# A Case Study in Molecular Recognition: An Antibody Fv on a Basic, Strand-Rich Surface

The starting design was an antibody Fv, with a heavy chain variable domain (HC) and a light chain variable domain (LC). It sat across strands and a loop of its target, glucose-inhibited division protein B from Chromatocurvus halotolerans. Structures and binding effects alike were calculated here; none was measured. Numbering runs sequentially along each chain shown.

Target sequence: MRHAAIIVALLSLIACTGDNAADVTLAQLAAQQDDYAGRQVVVSGTLRSHPDPLHYWIEDDAYHRVELDFPGDLTGREGEPLTVRGRFRYQPDRGRSIKVVSLE

Starting design, HC and LC: VH: EVQLVESGGGLVKPGGSLRLSCAASGFNVREYIMSWVRQTPEKRLEWVATIFPEGGWTYFPDSVQGRFTISRDNAKNSLYLQMNSLRAEDTAVYYCARASADVSGDPIDSWGQGTTVTVSS VL: DIVMTQTPLSLSVTPGQPASISCKSSQSIVDYFGFTDLNWYLQKPGQSPQLLIYLVSNRASGVPDRFSGSGSGTDFTLKISRVEAEDVGVYYCLQEDPGKYTFGGGTKVEIK

In silico complex, binder last:
Amino acid sequence: MRHAAIIVALLSLIACTGDNAADVTLAQLAAQQDDYAGRQVVVSGTLRSHPDPLHYWIEDDAYHRVELDFPGDLTGREGEPLTVRGRFRYQPDRGRSIKVVSLE
Amino acid sequence: EVQLVESGGGLVKPGGSLRLSCAASGFNVREYIMSWVRQTPEKRLEWVATIFPEGGWTYFPDSVQGRFTISRDNAKNSLYLQMNSLRAEDTAVYYCARASADVSGDPIDSWGQGTTVTVSS
Amino acid sequence: DIVMTQTPLSLSVTPGQPASISCKSSQSIVDYFGFTDLNWYLQKPGQSPQLLIYLVSNRASGVPDRFSGSGSGTDFTLKISRVEAEDVGVYYCLQEDPGKYTFGGGTKVEIK
Repeated sequence: MRHAAIIVALLSLIACTGDNAADVTLAQLAAQQDDYAGRQVVVSGTLRSHPDPLHYWIEDDAYHRVELDFPGDLTGREGEPLTVRGRFRYQPDRGRSIKVVSLE
Repeated sequence: EVQLVESGGGLVKPGGSLRLSCAASGFNVREYIMSWVRQTPEKRLEWVATIFPEGGWTYFPDSVQGRFTISRDNAKNSLYLQMNSLRAEDTAVYYCARASADVSGDPIDSWGQGTTVTVSS
Repeated sequence: DIVMTQTPLSLSVTPGQPASISCKSSQSIVDYFGFTDLNWYLQKPGQSPQLLIYLVSNRASGVPDRFSGSGSGTDFTLKISRVEAEDVGVYYCLQEDPGKYTFGGGTKVEIK
């Protein structure tokens, strides 16, 4: 029972969307950005944008954020909850970003 | 084992149309960024189309924009390139390509064997 | 539009000697986030391209350590410290702007 429960819990965590993607929060990415750098992640937040130049990020209620690096247009979706899968990247003077694979 | 197998190439006259197929195995096309890349007779490699998972964004260089479309059929685990208004400069070997999910940068790491398209009078 | 220019167009190398291939972009390819998505591919005779180097300097799995990549901004180099017969083929650099790709013109490497 106990060993089966542990295995089921681990398999559930491993069965997140995308191969090898870590299911994380924006707070975890902010606190542990060096540990996650270069890893594929699945993370959710509220979509925000700014027009000059046009760019997007997602943020949580504590204003942890990650920039979205992708070629698409999310006009009209600002304020929506968004789940992002992609490659987490971090540079000390450039901040946190995700090279996006998919958005939901 | 990841495999990509292209088909549907052939000889077509200028102004004609052709539909290329790419049968994938060992992974689900719905989950990966997929592209078509062509190799000209001069051995230049040229990107011609990309499709993203979920949301379905597609991108094309100016040379084929408006003439080519890319799509996938998740049930058949297949990628397609619809080529319309074909020109002589579209003559090439067309490769199906997959971006990696295993390494940083997500580079293209898998290519099919290619299918040959010849556009001539 | 970014242009990737490779030099030389061809190399003829004595086995065991080094080779160096240049790839220059028409403008800086460092993205807003400080990353450079520049990759190198080898196409051996009769085969499809295979990944050698990603993100300027990282070797792909199974690529021997005689291959190395370097560079920044607009100037990038692939070096083969000791060319072997199996290294014959056409080498391409590739620049990515997420989902959009620009190839260099290719460099043919032959054994002398």

Three features of the target shaped the site. One was a basic patch of R85, R87, R89, R94 and K99. HC D106 formed a salt bridge with R87, LC D37 with R89 and K99, and LC E96 with K99. The second was the loop from F70 to L74, which met HC F52, W57 and Y59. The third was a strand edge at V101 and S102, beneath HC I33 and P53. LC F33 and F35 covered the strands on the light chain side. Each mutant below is compared with the baseline, meaning the best design so far.

1. The change was HC E54R, in CDR-H2. E54 lay near target S102, L103 and E104 with little real contact, its negative charge close to that of E104. The mutant scored above the baseline in predicted binding and became the new baseline. R54 packed against E104 and formed a salt bridge with it. Replacing a like charge with an opposite one is the likely reason.

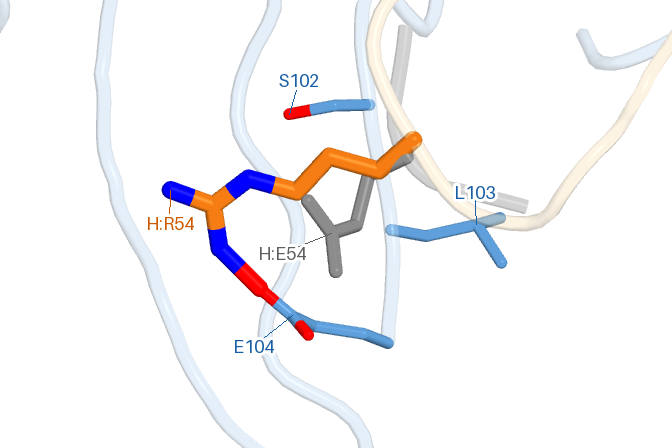
HC E54R beside target S102, L103 and E104, with the old side chain in gray, the new one in orange and the target's residues in blue. Throughout, dashed lines are the polar contacts of just the one model drawn; the text goes by what most predictions agree on, which may be fewer bonds.

2. The change was LC Y32A, in CDR-L1. The Y32 side chain packed against target P53, while its backbone hydrogen-bonded to R94. Predicted affinity was essentially unchanged, and the baseline stayed as it was. A32 kept the backbone hydrogen bond and lost the contact with P53, which suggests that the tyrosine ring had contributed little.

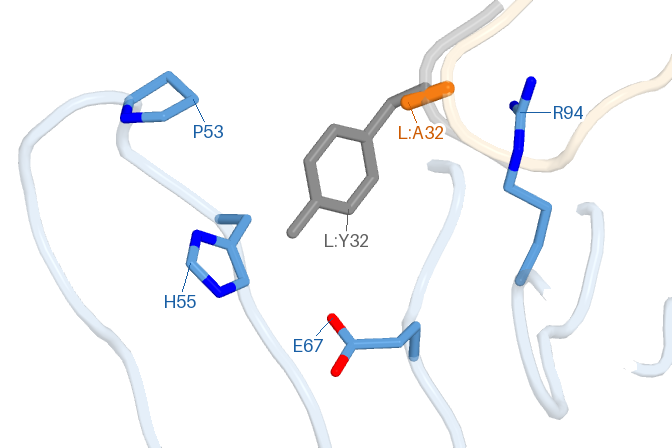
LC Y32A with target P53, H55, E67 and R94.

3. Two changes came together: LC F33Y in CDR-L1 and LC E96P in CDR-L3. F33 packed against target E67, D69 and S97, and E96 held a salt bridge with K99. The mutant was expected to be a far weaker binder and was set aside. Y33 kept its packing and added a side-chain hydrogen bond to the backbone of L68, whereas P96 touched nothing steadily. The lost salt bridge is the more obvious deficit, since proline carries no charge to offer K99, but the pair was not separated.

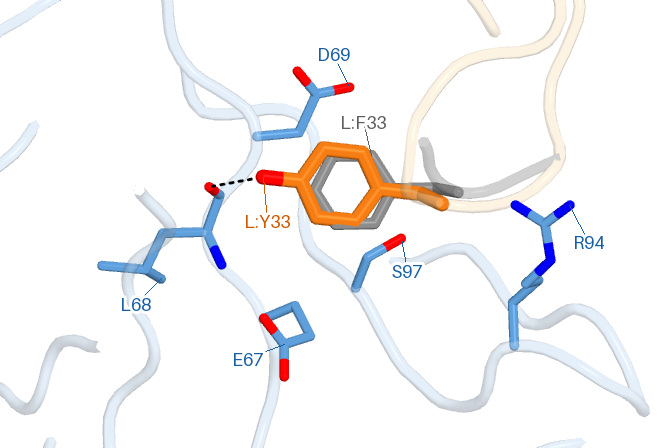
LC F33Y with target E67, L68, D69, R94 and S97.

4. The change was HC P53Q, in CDR-H2. P53 packed against target V101. Predicted affinity fell sharply, and the baseline was kept. Q53 still packed against V101 and even gained a backbone-to-backbone hydrogen bond with it. The losses lay nearby: the HC E31 backbone hydrogen bond to R85, the HC R54 salt bridge with E104, and HC W57 packing on D73. Proline is unusually rigid, so its removal may have let the loop settle differently.

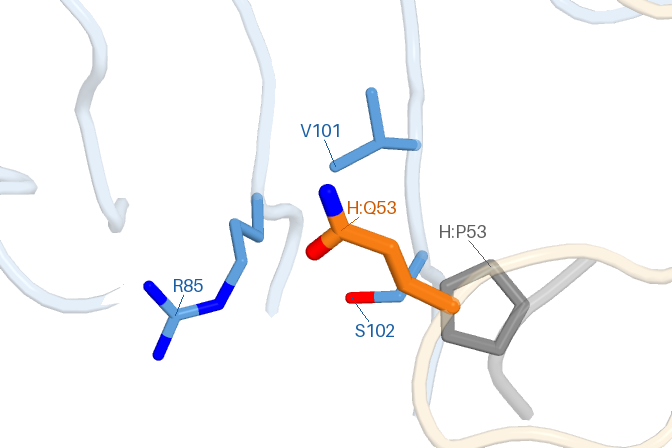
HC P53Q with target R85, V101 and S102.

5. The change was LC D37Q, in CDR-L1. D37 formed salt bridges with target R89 and K99. The mutant scored far below the baseline in predicted binding and was not carried forward. Q37 made only slight contact with K99, the whole binder shifted on the target, and HC I33 lost its packing on V101. Glutamine is close to aspartate in polarity but has no charge, which probably left two basic residues without their partner.

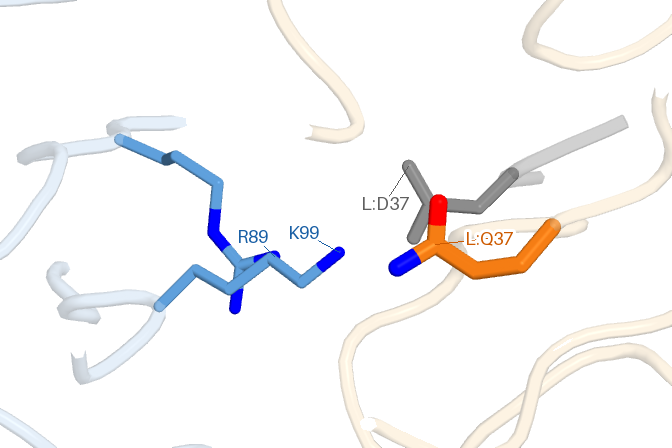
LC D37Q with target R89 and K99.

6. The changes were HC D106N, in CDR-H3, and LC F35R, in CDR-L1. D106 packed against target R87 and formed a salt bridge with it; F35 packed against R89 and Q91. This mutant was expected to bind far more weakly, and the baseline stood. The model gave no dependable placement for it, so no new contacts can be described. Both changes made the binder less negative where it faced arginines, a plausible cause, though their shares cannot be told apart.

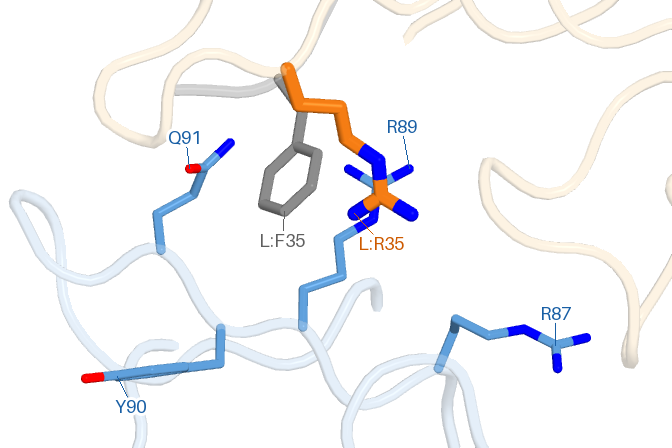
LC F35R, laid onto the baseline's position, with target R87, R89, Y90 and Q91.

7. Two CDR-H2 changes were combined, HC P53D and HC Y59Q. P53 packed against target V101. Y59 packed against P71, and its side chain hydrogen-bonded to the backbone of G72. The mutant was predicted to be a weaker binder, by a plain but not extreme margin, and was dropped. D53 gained a salt bridge with R85 and a backbone-to-backbone hydrogen bond with V101, while Q59 kept only the packing on P71. A new charge pair evidently did not make up for the rest; loss of the rigid proline may again have mattered.

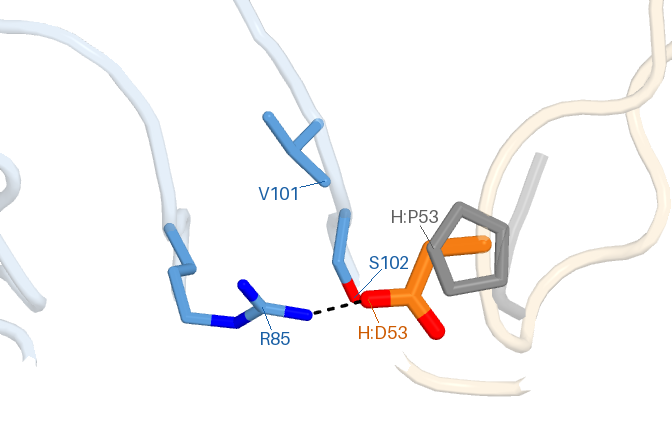
HC P53D with target R85, V101 and S102.

8. The change was LC F35S, in CDR-L1. F35 packed against target R89 and Q91. Predicted affinity fell by a large margin, and the baseline was retained. S35 made no lasting contact with the target, and HC W57 lost its packing on G72 and D73. Serine is small and polar, so it probably could not replace the broad aromatic surface of phenylalanine.

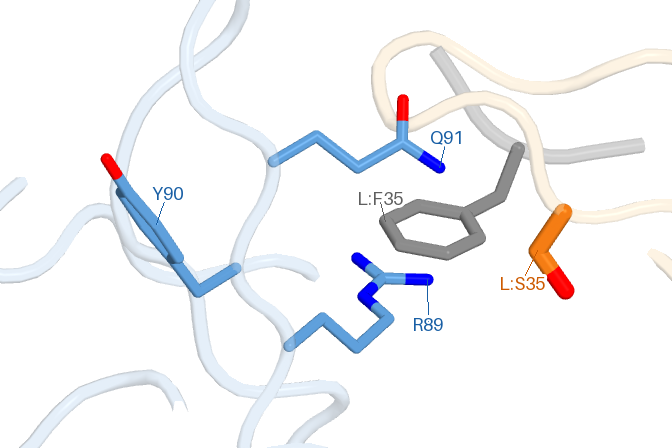
LC F35S with target R89, Y90 and Q91.

9. Neighbouring CDR-H3 residues changed together, HC V103I and HC S104E. The V103 backbone hydrogen-bonded to target R87, and S104 made only marginal contact with G38 and R87. The mutant scored above the baseline in predicted binding and became the new baseline, now carrying R54, I103 and E104 in the HC. E104 packed against G38, while I103 stayed near R87 with little contact. The larger, acidic side chain at 104 may suit a surface that includes an arginine, but neither change was tested alone.

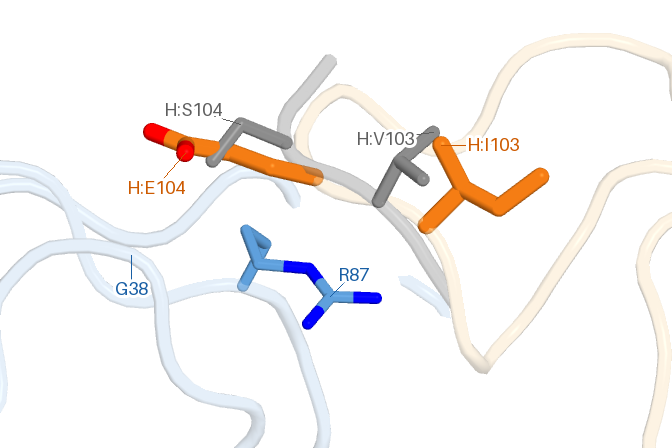
HC V103I and S104E with target G38 and R87.

10. The changes were HC Y32S, in CDR-H1, and HC Y59I, in CDR-H2. Y32 hardly reached target D19. Y59 packed against P71 and hydrogen-bonded through its side chain to the backbone of G72. Predicted affinity was about level with the baseline, which stayed in place. S32 had no steady contact, and I59 kept the packing on P71 without the hydrogen bond. Isoleucine is hydrophobic enough to cover a proline, which may be why the pair was tolerated.

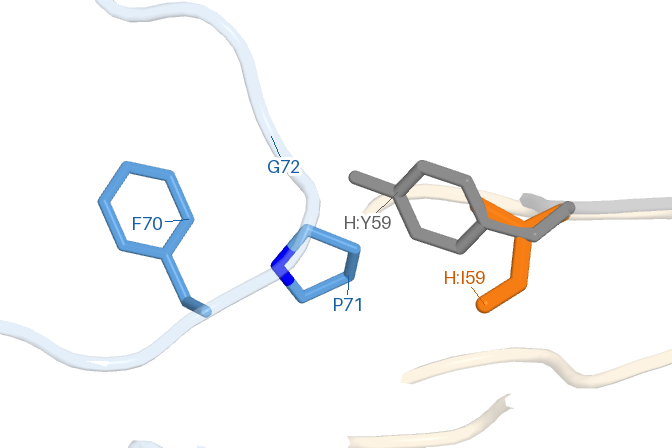
HC Y59I with target F70, P71 and G72.

11. The changes were HC W57D, in CDR-H2, and LC E96D, in CDR-L3. W57 packed against target F70, G72, D73 and L74, and E96 formed a salt bridge with K99. The mutant was expected to be a far weaker binder and was rejected. D96 preserved the salt bridge, but D57 only grazed G72, and HC F52 lost its packing on F70. A small charged side chain is a poor substitute for a large aromatic one on this loop, so the contacts point towards W57D without proving it.

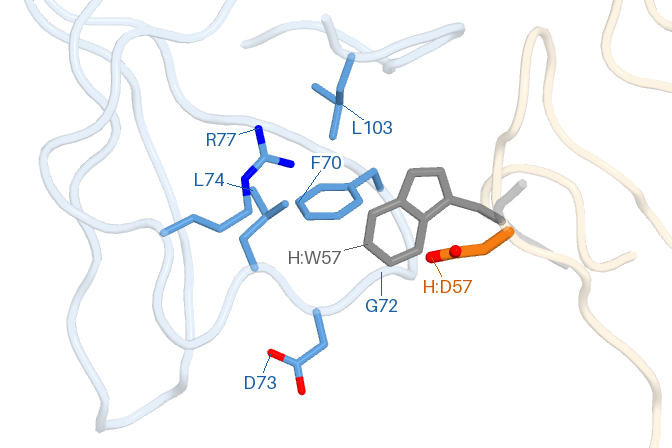
HC W57D with target F70, G72, D73, L74, R77 and L103.

12. The change was HC P53M, in CDR-H2. P53 packed against target V101 and S102. The mutant scored far below the baseline in predicted binding, and the baseline was unchanged. M53 packed against R85, V101 and S102 and gained a backbone-to-backbone hydrogen bond with V101, so its own contacts do not explain the fall. HC E31, however, lost both its backbone hydrogen bond and its salt bridge to R85. The loss of proline's rigidity remains a reasonable inference.

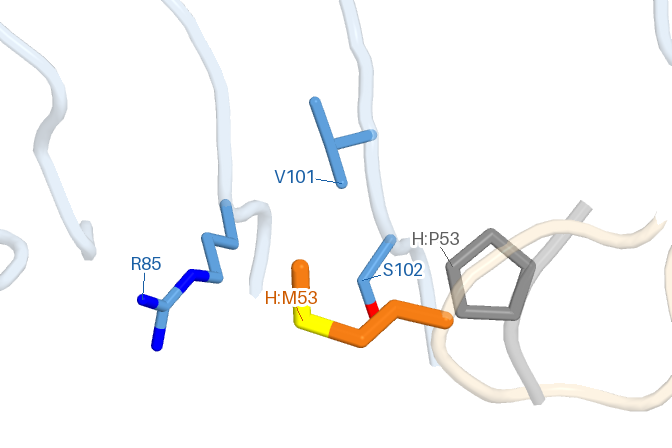
HC P53M with target R85, V101 and S102.

13. The changes were HC E31W, in CDR-H1, and LC P98Q, in CDR-L3. E31 met target R85 through a salt bridge and a backbone hydrogen bond, and P98 packed against D69. Predicted affinity fell, plainly though not drastically, and the mutant was left behind. W31 packed against D19 and R85, and Q98 hydrogen-bonded to D69 while packing against F70 and P71. Tryptophan cannot replace the negative charge opposite R85, which may account for part of the loss; the pair was not separated.

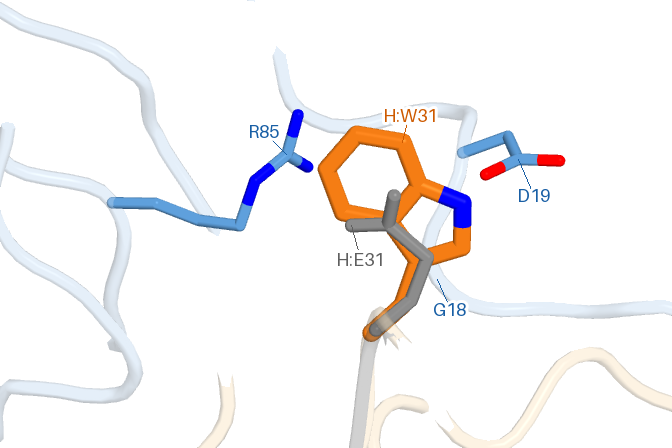
HC E31W with target G18, D19 and R85.

14. The changes were HC A101L, in CDR-H3, and LC Y32R, in CDR-L1. The backbone of A101 hydrogen-bonded to target R87, and that of LC Y32 to R94. The mutant was predicted to be a stronger binder and became the new baseline, adding L101 and LC R32. Both backbone hydrogen bonds remained. L101 also packed against V101, R32 formed a salt bridge with E67, and HC D106 gained a hydrogen bond to Q40. HC E31 lost its contacts with R85, and HC R54 its salt bridge with E104. The added hydrophobic and charged contacts probably outweighed these losses, but the credit cannot be divided.

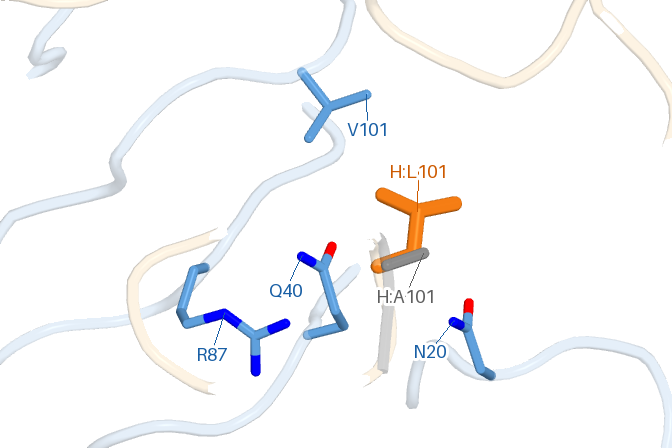
HC A101L with target N20, Q40, R87 and V101.

15. The changes were HC E104D, in CDR-H3, and LC F35P, in CDR-L1. E104 packed against target G38 and R87, and F35 against R89, Y90 and Q91. Predicted affinity dropped by a large margin, and the baseline held. D104 made only faint contact with G38 and R87, P35 kept R89 alone, and LC R32 lost its backbone hydrogen bond to R94. Both new side chains are smaller than the old, and the reduced contact probably contributed.

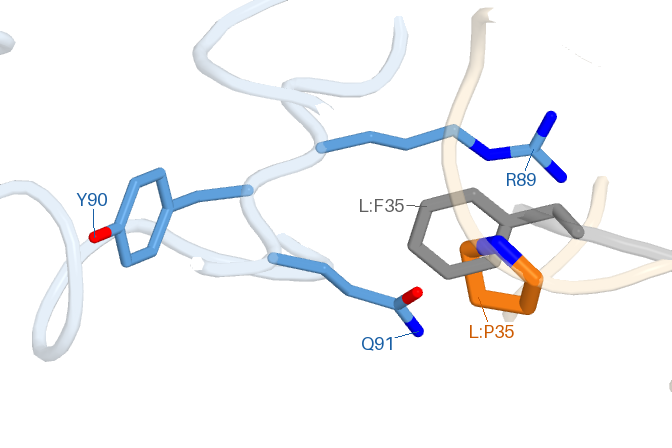
LC F35P with target R89, Y90 and Q91.

16. The changes were HC D102S, in CDR-H3, and LC D31G, in CDR-L1. D102 made slight contact with target R87. D31 placed its charge near that of D69, while its backbone hydrogen-bonded to R94. The mutant was expected to bind about as well as the baseline, which was not replaced. S102 still touched R87 only lightly, and G31 kept the backbone hydrogen bond. Neither original side chain had made a strong favorable contact, which fits the flat result.

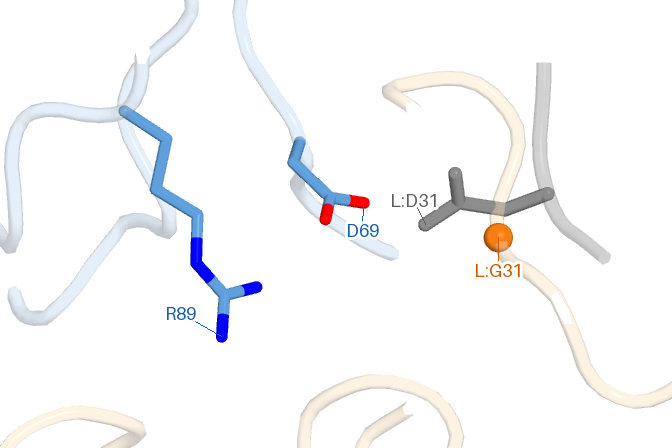
LC D31G with target D69 and R89.

17. The change was HC L101H, in CDR-H3. L101 packed against target V101, and its backbone hydrogen-bonded to R87. Predicted affinity was practically the same, so the baseline stood. H101 kept the backbone hydrogen bond and gained a side-chain hydrogen bond to R85, but lost the packing on V101; HC D106 lost its hydrogen bond to Q40. A polar contact seems to have been exchanged for a hydrophobic one at little net cost.

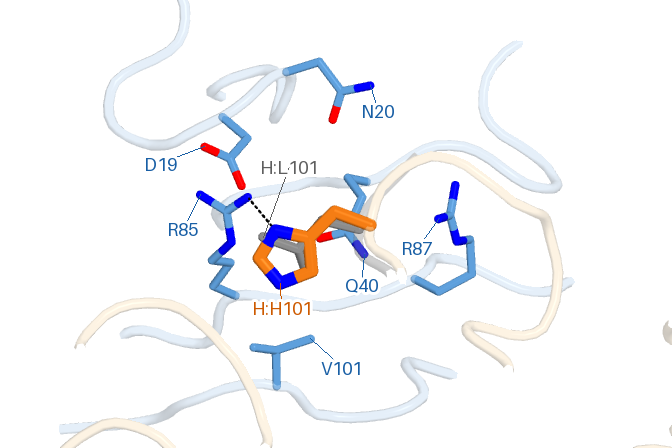
HC L101H with target D19, N20, Q40, R85, R87 and V101.

18. The changes were HC I33D, in CDR-H1, and HC F52N, in CDR-H2. I33 lay close to target V100 and V101 with little contact, and F52 packed against F70 and P71. The mutant scored far below the baseline in predicted binding and was not adopted. Neither D33 nor N52 made steady contact. HC R54 regained its salt bridge with E104, yet HC Y59 lost its hydrogen bond to the backbone of G72. Two hydrophobic side chains had given way to polar ones beside a largely hydrophobic surface, a likely cause that cannot be assigned to either change alone.

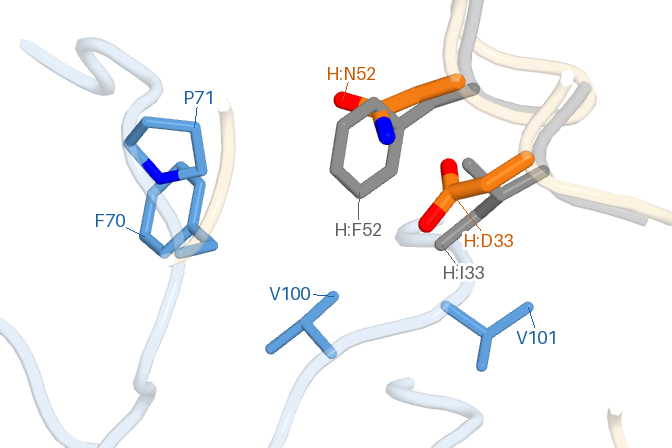
HC I33D and F52N with target F70, P71, V100 and V101.

The best design overall was the mutant from trial 14, with HC E54R, A101L, V103I and S104E and LC Y32R. It is predicted to bind far more strongly than the starting design.

Final design, HC and LC: VH: EVQLVESGGGLVKPGGSLRLSCAASGFNVREYIMSWVRQTPEKRLEWVATIFPRGGWTYFPDSVQGRFTISRDNAKNSLYLQMNSLRAEDTAVYYCARASLDIEGDPIDSWGQGTTVTVSS VL: DIVMTQTPLSLSVTPGQPASISCKSSQSIVDRFGFTDLNWYLQKPGQSPQLLIYLVSNRASGVPDRFSGSGSGTDFTLKISRVEAEDVGVYYCLQEDPGKYTFGGGTKVEIK

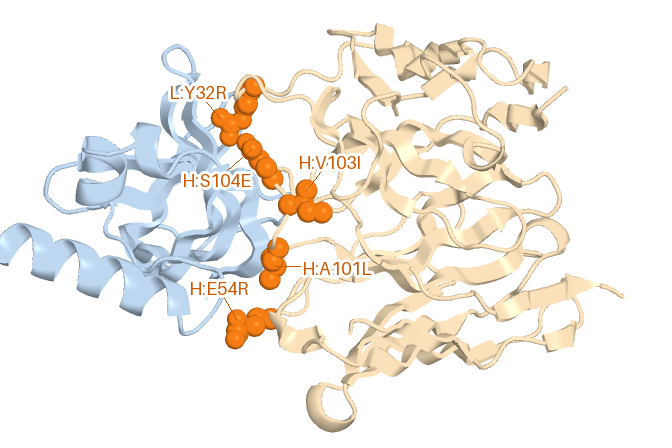
The whole final complex, with the target in pale blue, the binder in pale orange and the side chains that differ from the start as orange spheres.

What this target wants from a binder, as far as the predictions show, is negative charge over its basic patch and hydrophobic surface over its loop. The clearest charged position is LC D37, between R89 and K99, where losing the charge alone was costly. HC D106 opposite R87 and LC E96 opposite K99 appear to play similar parts, but their evidence comes from paired changes.

LC 35 calls for a large aromatic side chain. Serine alone was predicted to be much worse, and arginine and proline, each tested with a partner, agreed. HC W57 and F52 seem to do the same work on the F70 to L74 loop, again with the doubt that pairs bring. HC 53 favors proline: glutamine and methionine each failed alone in the predictions, and aspartate did so in a pair, although all three kept contact with V101.

Arginine was favored over glutamate at HC 54, near E104, although the final model no longer shows that salt bridge. Glutamate at HC 104 and arginine at LC 32 belonged to favored pairs and remain promising rather than proven. HC 101 accepted leucine or histidine about equally. HC 32, 59 and 102 and LC 31 tolerated the changes tried.

The predictions therefore advise against removing acids that face the arginines and lysine, putting small or polar side chains where aromatic ones cover the surface, and replacing the proline at HC 53. They also caution that a new hydrogen bond or salt bridge does not by itself make a better binder.